# Designing a minibinder against a PIN domain-containing protein

Target, a PIN domain-containing protein (possibly just one domain of it): MSQESPLSGGKEVIVDANIFIAIGDPSNTKFVQFRSAVQTAGVVLKLPRRVIGEVGGRDTYRVQTALDEGWAEIIDAPDPTDGDAVAASDIARRTIANMTDKPEHEVEKTDTILAGLAIQYVRDRSTSGVIVLTDDKPAKEGIQNAVTAQGYTGTIEVYGLADIIGDEPGGSMRLI

Starting binder: QEERERRRRRAIRRFIRYLRRRFRRYGRIGREELERLVRTFLDLFEDYYGDFEDDYEEILEEMLEEYEEVAGQ

Co-folded model of the target and the binder:
């Protein structure tokens, strides 16, 4: 069942900057593999504007490539009039602060907005589910806690890059 | 223009309404949790609608006072 990607189906996919950092430039094997998985699934990645601000230098070029080629699009931060999205962001912030021994005001805002966006998307878009892609372990835990607190376990799922393209260092191809 | 200010007032009112529902359903929110929620709202509000033209801390204080009036009935 090597074709079963978590990206398949009618799910909305929200992506963190660290995924774009991890896949490298467009010539990198991981970039090619990731793009292929996204395009094969027929998904357009939702990339929050604040997340783009964390990507710099050459990393900006790889995001621009995804935008130009049409497999990613920019979205805004969560609408703050949705109190459940605000509460989800708050739970994520507190979880991340606890895991990293940081004061809550020092937690990166981009990590907390992913939780709020996931909640808002699952409620507003009548989707079959929401996927958040991030390789940041504190962010993953924070989003999972917020999802559980809001009752969306299983409807909102969090995956890393390895869940999409495999767990091979340097993106090595497998023989079979 | 006036539409941007109208959106801000609407957003604040909707969040206060959310806090009221939470108070009714789950009882009084602790002071620390309340402040965290209001600060998270204001941070997201800034990202969504742009900077506050009024003092952020003044708005925070007003929202905390409004909630406490509801909770302290």

All structures and outcomes here were predicted computationally, with no binding measured.

## Round 1

Changing binder phenylalanine 41 to tyrosine and aspartate 43 to arginine was predicted to destabilize the complex greatly. No reliable binding mode emerged. Both positions lie in helix 2, where Phe41 had packed against target Pro80 and Val86, and Asp43 had formed a salt bridge with target Arg93 beside Lys109. Arginine would probably be repelled there, and a hydroxyl may suit the nonpolar patch poorly.

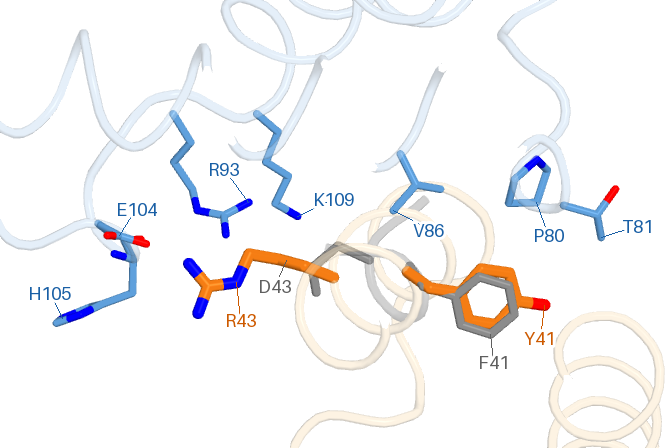
Phenylalanine 41 to tyrosine and aspartate 43 to arginine near target Pro80, Val86, Arg93 and Lys109, with old side chains gray, new ones orange and target residues blue. These views use one predicted model apiece and draw its polar contacts as dashes; the text goes by what most predictions agree on, which may be fewer bonds.

## Round 2

With arginine 22 to isoleucine and leucine 44 to phenylalanine, the binder ranked worse and could not be placed with confidence. Its Arg22, in helix 1, had only grazed target Ala87, while Leu44, in helix 2, had rested on target Pro78 and Val86. An aromatic ring may crowd that space.

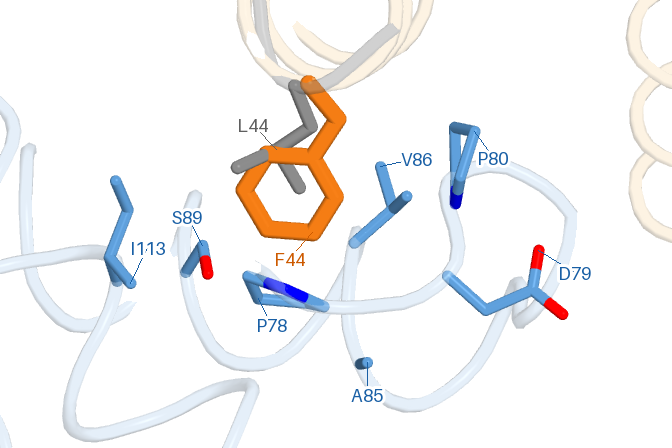
Leucine 44 to phenylalanine near target Pro78, Pro80 and Val86.

## Round 3

Binder glutamate 5 to tyrosine plus phenylalanine 45 to tyrosine was computed to be favorable, and both were carried forward. Position 5 had no lasting target contact either way, and Tyr45, in helix 2, sat on target Pro80 as phenylalanine had. Elsewhere, binder Tyr18 gained packing and a hydrogen bond with target Asp84, so the benefit may have been indirect.

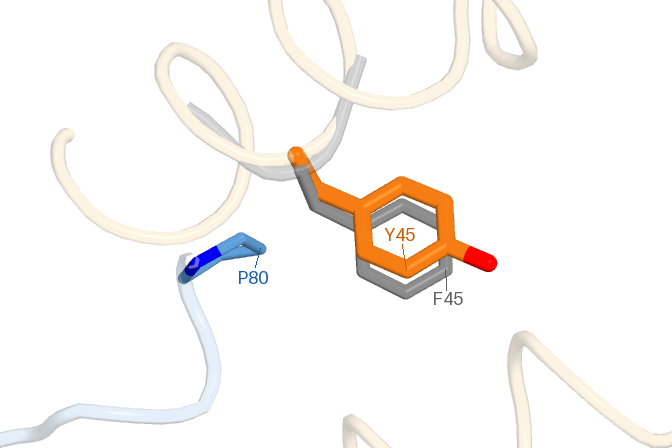
Phenylalanine 45 to tyrosine beside target Pro80.

## Round 4

Tyrosine 18 to methionine with tyrosine 45 to proline gave a much lower predicted affinity. The binder's placement became uncertain. Its Tyr18, in helix 1, had packed on target Gly83 and Asp84 and hydrogen-bonded to both. Methionine offers neither ring nor hydroxyl, and proline probably disrupted helix 2 where it faced target Pro80.

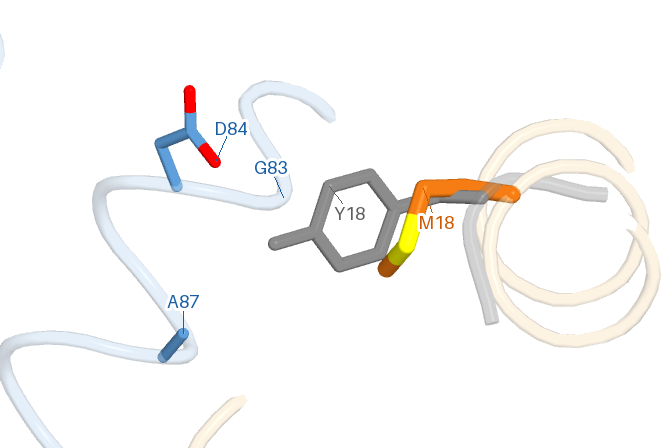
Tyrosine 18 to methionine, overlaid on the earlier design's pose, near target Gly83, Asp84 and Ala87.

## Round 5

Changing arginine 36 to valine and tyrosine 48 to glutamine, both in binder helix 2, was expected to hurt badly. The model found no convincing arrangement. Arg36 had formed a salt bridge with target Glu104, despite lying near the like-charged target Arg94. Tyr48 had covered the target loop from Ala77 to Pro80, where an aromatic face probably suits the prolines better than an amide.

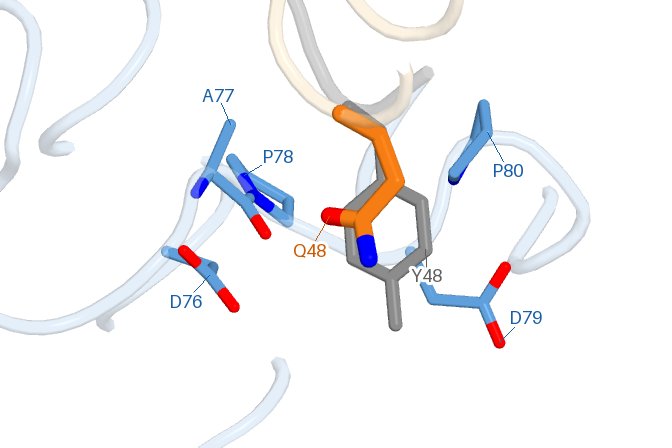
Tyrosine 48 to glutamine along the target loop from Asp76 to Pro80.

## Round 6

Binder tyrosine 18 to tryptophan and aspartate 47 to glutamate were together predicted to stabilize the complex, and both were kept. Trp18 gave up tyrosine's hydrogen bonds and lay across target Gly83 and Ala87, small residues that leave room for a broad ring. Glu47, in helix 2, retained the salt bridge to target Arg50, and its longer chain also packed against Arg50, Ala77 and Ile113. This added packing apparently outweighed lost contacts with target Glu104 and Lys109.

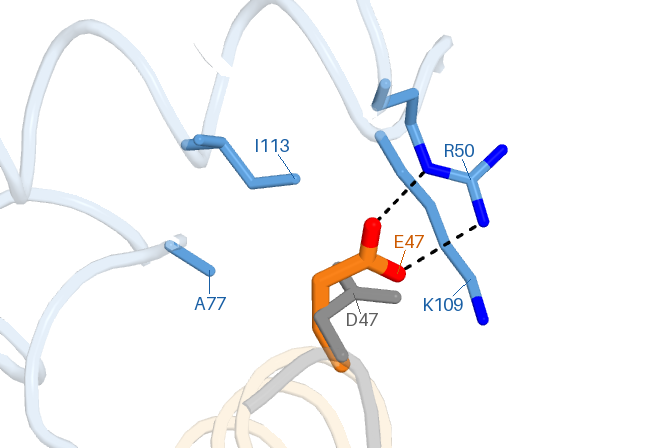
Aspartate 47 to glutamate near target Arg50, Ala77 and Ile113.

## Round 7

Arginine 14 to lysine with leucine 44 to asparagine ranked about level with the best design so far, which stayed in place. Binder Lys14, in helix 1, added a hydrogen bond to its packing on target Thr81. Binder Asn44 still touched target Pro80 but lost Pro78 and Val86. A gain and a loss may have cancelled.

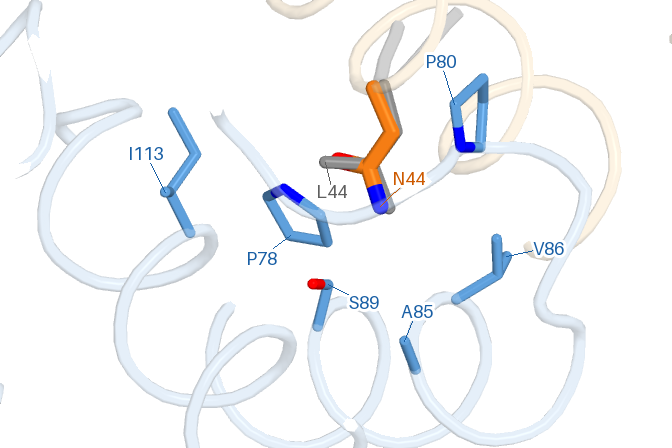
Leucine 44 to asparagine near target Pro78, Pro80 and Val86.

## Round 8

The pairing of binder arginine 14 to tyrosine and arginine 36 to valine was computed to be unfavorable. Tyr14 still packed on target Thr81. Arg36 had by now been forming a salt bridge with target Asp90, whereas Val36 touched target Glu104 and made a backbone hydrogen bond with Arg93. Losing the charge pair plausibly cost more than new hydrogen bonds, including binder Trp18 to target Asp84, returned.

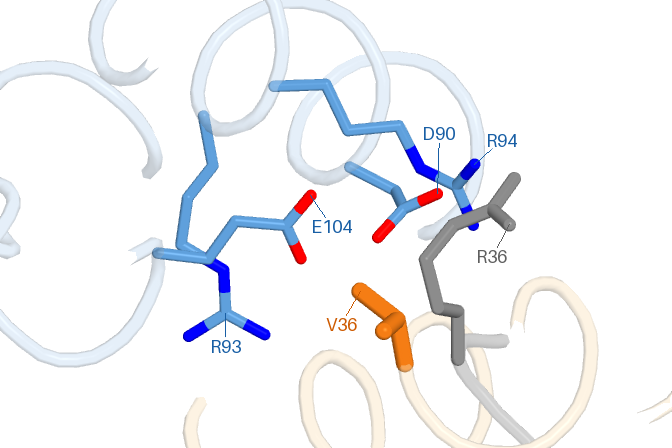
Arginine 36 to valine among target Asp90, Arg93, Arg94 and Glu104.

## Round 9

After phenylalanine 15 to tyrosine and tryptophan 18 to tyrosine, both in helix 1, the binder ranked far worse. Tyr15 kept the contacts with target Gly83 and Val86, and Tyr18 recovered its earlier hydrogen bonds, but left target Ala87. Binder Arg36 also lost its bridge to target Asp90. Since earlier designs had accommodated Tyr18, the hydroxyl at position 15, in nonpolar surroundings, was a reasonable suspect.

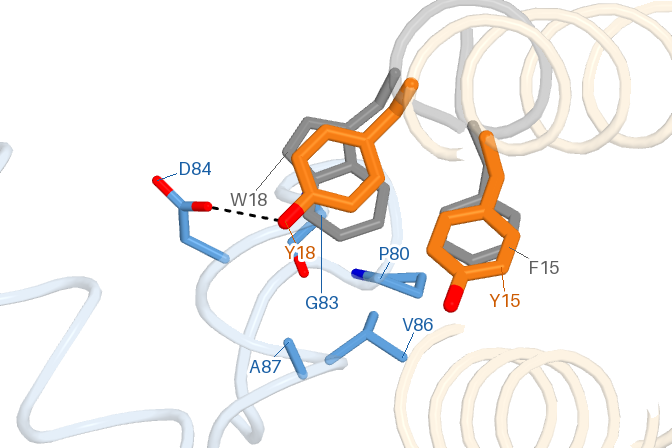
Tryptophan 18 to tyrosine and phenylalanine 15 to tyrosine near target Gly83, Asp84, Val86 and Ala87.

## Round 10

Predicted affinity fell sharply with binder threonine 40 to leucine and glutamate 47 to aspartate. Leu40, in helix 2, still packed on target Val86, Ser89 and Asp90, but could not reproduce threonine's hydrogen bonds to Asp90 and Arg93. Asp47 held on to target Arg50 but no longer reached Ile113, and binder Asp43 lost its salt bridge with target Arg93. Leaving those charged target residues without partners was probably costly.

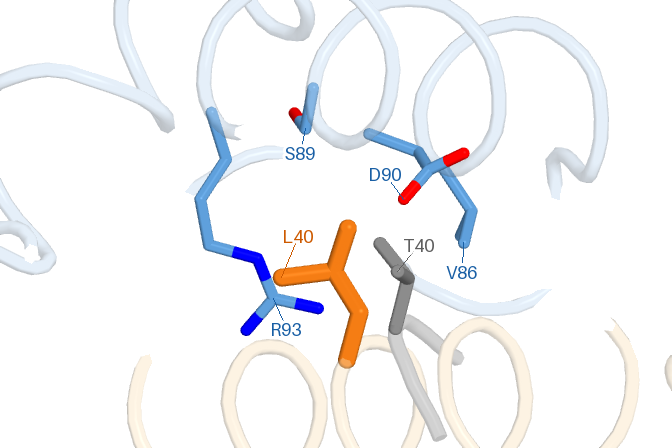
Threonine 40 to leucine near target Val86, Ser89, Asp90 and Arg93.

## Round 11

Binder alanine 11 to phenylalanine and phenylalanine 41 to tryptophan were predicted to destabilize the complex severely. Phe11, in helix 1, packed on target Pro80 and Thr81, which alanine had hardly reached, and Trp41 added a hydrogen bond to the Pro80 backbone. However, binder Arg36 lost target Asp90, and binder Tyr48 lost target Asp76 and Ala77. The extra bulk may have shifted the binder.

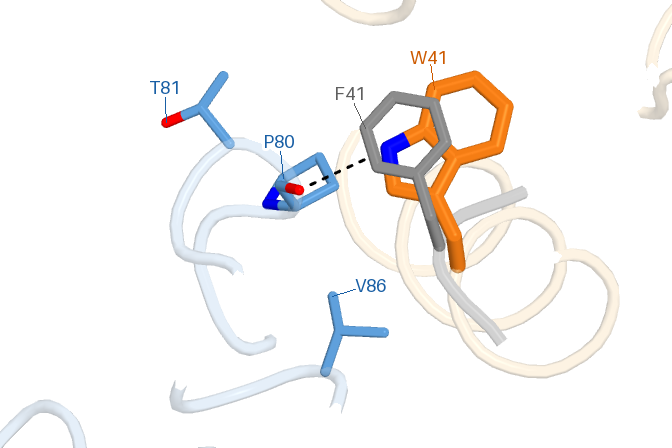
Phenylalanine 41 to tryptophan near target Pro80, Thr81 and Val86.

## Round 12

Leucine 44 to alanine with glutamate 62 to leucine was expected to hurt. Binder Ala44 touched only target Pro80, giving up Pro78 and Val86, while position 62, in helix 3, stayed off the interface. Lost packing was a possible cause, although asparagine had shed the same contacts in round 7 without a net penalty.

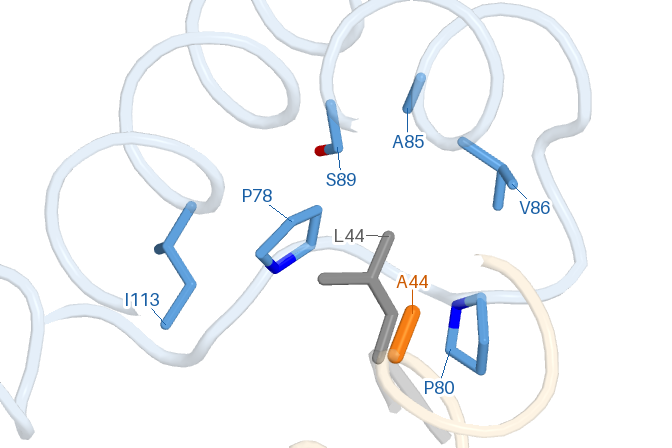
Leucine 44 to alanine near target Pro78, Pro80 and Val86.

## Round 13

Binder arginine 14 to lysine combined with aspartate 51 to proline ranked better, and both were adopted. Lys14 again added a hydrogen bond to target Thr81, this time with binder Leu44 intact. Pro51, like the aspartate, made no persistent target contact, but may have stiffened its loop. Either change could have contributed.

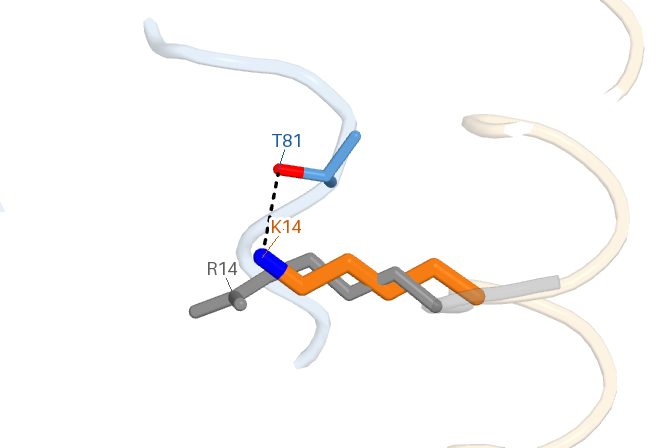
Arginine 14 to lysine beside target Thr81.

## Round 14

Binder tyrosine 26 to glutamate and threonine 40 to glutamine were computed to be roughly neutral, and were not kept. Position 26, in helix 1, stayed clear of the target. Gln40 preserved threonine's packing and hydrogen-bonded to target Arg93 instead of Asp90, suggesting that another polar side chain could serve here.

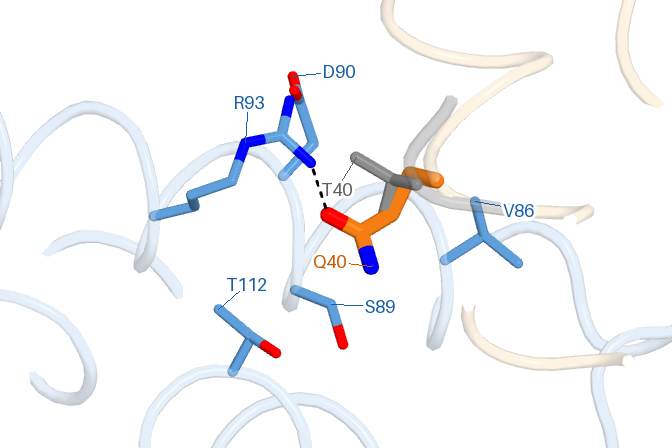
Threonine 40 to glutamine near target Val86, Ser89, Asp90 and Arg93.

## Round 15

Binder phenylalanine 15 to tyrosine with arginine 36 to glutamate proved highly unfavorable in the computation. Glu36 traded the salt bridge to target Asp90 for one to Arg93, but lay near the like-charged target Glu104, and binder Leu37 lost target Ala87. Tyr15's contacts were unchanged, yet it had featured in round 9's large drop too, so charge reversal may not have been the whole explanation.

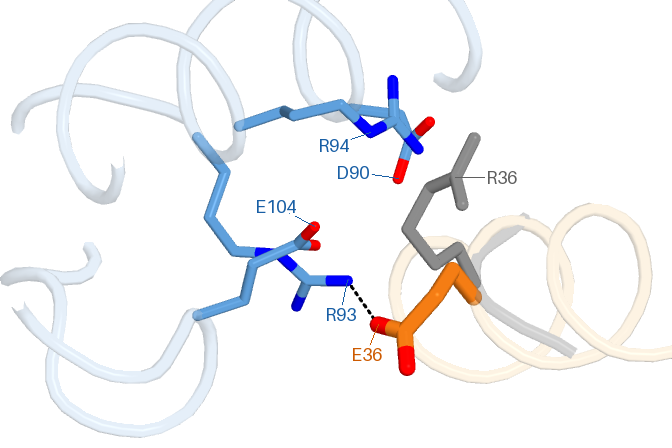
Arginine 36 to glutamate among target Asp90, Arg93, Arg94 and Glu104.

## Round 16

Predicted affinity was lower with binder threonine 40 to glutamine and tyrosine 48 to valine. Gln40 behaved as in round 14, pointing to Val48 as the likelier cause. Tyrosine had spanned target Asp76 through Pro80, whereas the short valine reached only Ala77 and Pro80.

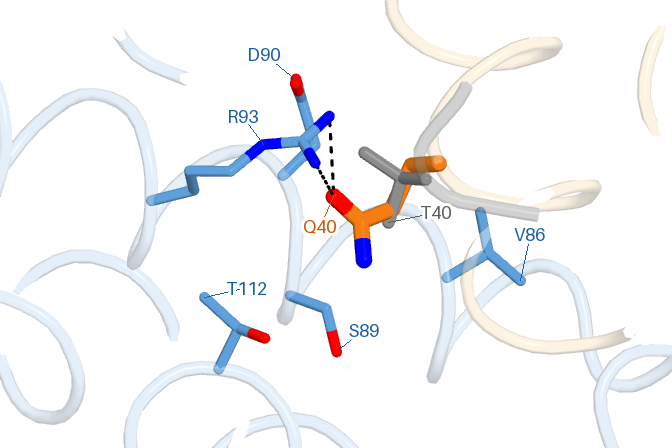
Threonine 40 to glutamine, with target Val86, Ser89, Asp90 and Arg93 drawn.

## Round 17

Changing leucine 44 to alanine and tyrosine 48 to valine left the binder ranking worse. Both smaller side chains touched only target Pro80, and binder Thr40 lost its hydrogen bond to target Asp90. Too little bulk probably remained to cover the target loop.

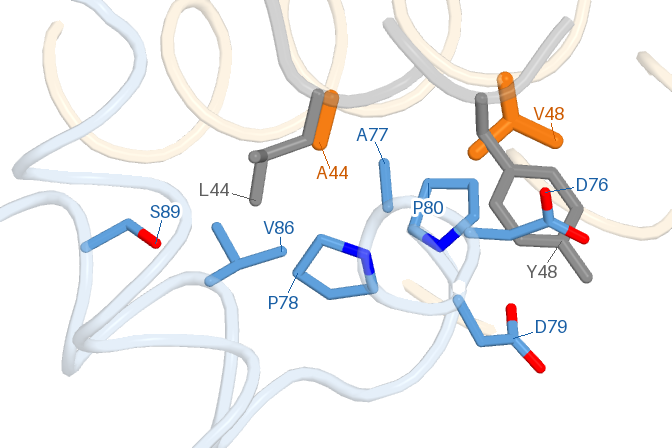
Tyrosine 48 to valine and leucine 44 to alanine near target Asp76 through Pro80 and Val86.

## What the predictions favor

The best design overall came from round 13 and ranked far better than the start, with a confidently predicted interface. It carried Tyr5, Lys14, Trp18, Tyr45, Glu47 and Pro51.

Final binder: QEERYRRRRRAIRKFIRWLRRRFRRYGRIGREELERLVRTFLDLYEEYYGPFEDDYEEILEEMLEEYEEVAGQ

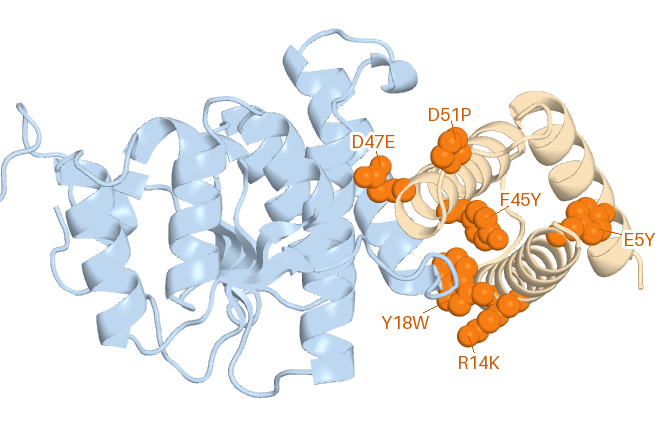
The final complex, with the target pale blue, the binder pale orange and side chains that differ from the start as orange spheres.

Because changes came in pairs, individual preferences remain inferences. Over the target's Asp76 to Pro80 loop, the predictions favor aromatic cover from binder Tyr48, Tyr45 and Phe41, supported by Leu44, though asparagine there was tolerated alongside Lys14. The target helix bearing Gly83, Val86 and Ala87 suits nonpolar packing from binder Phe15, Trp18 and Leu37.

Around that core, they favor matched polar partners: binder Lys14 for target Thr81, Arg22 for Asp84, Arg36 for Asp90, Asp43 for Arg93, and the longer Glu47 for Arg50. Binder position 40 appears to want a hydrogen-bonding side chain, either threonine or glutamine.

They argue against reversing the charge at binder positions 36 or 43, valine at 36, tyrosine at 15, leucine at 40, proline within helix 2, shrinking Tyr48, or enlarging Phe41 or Leu44.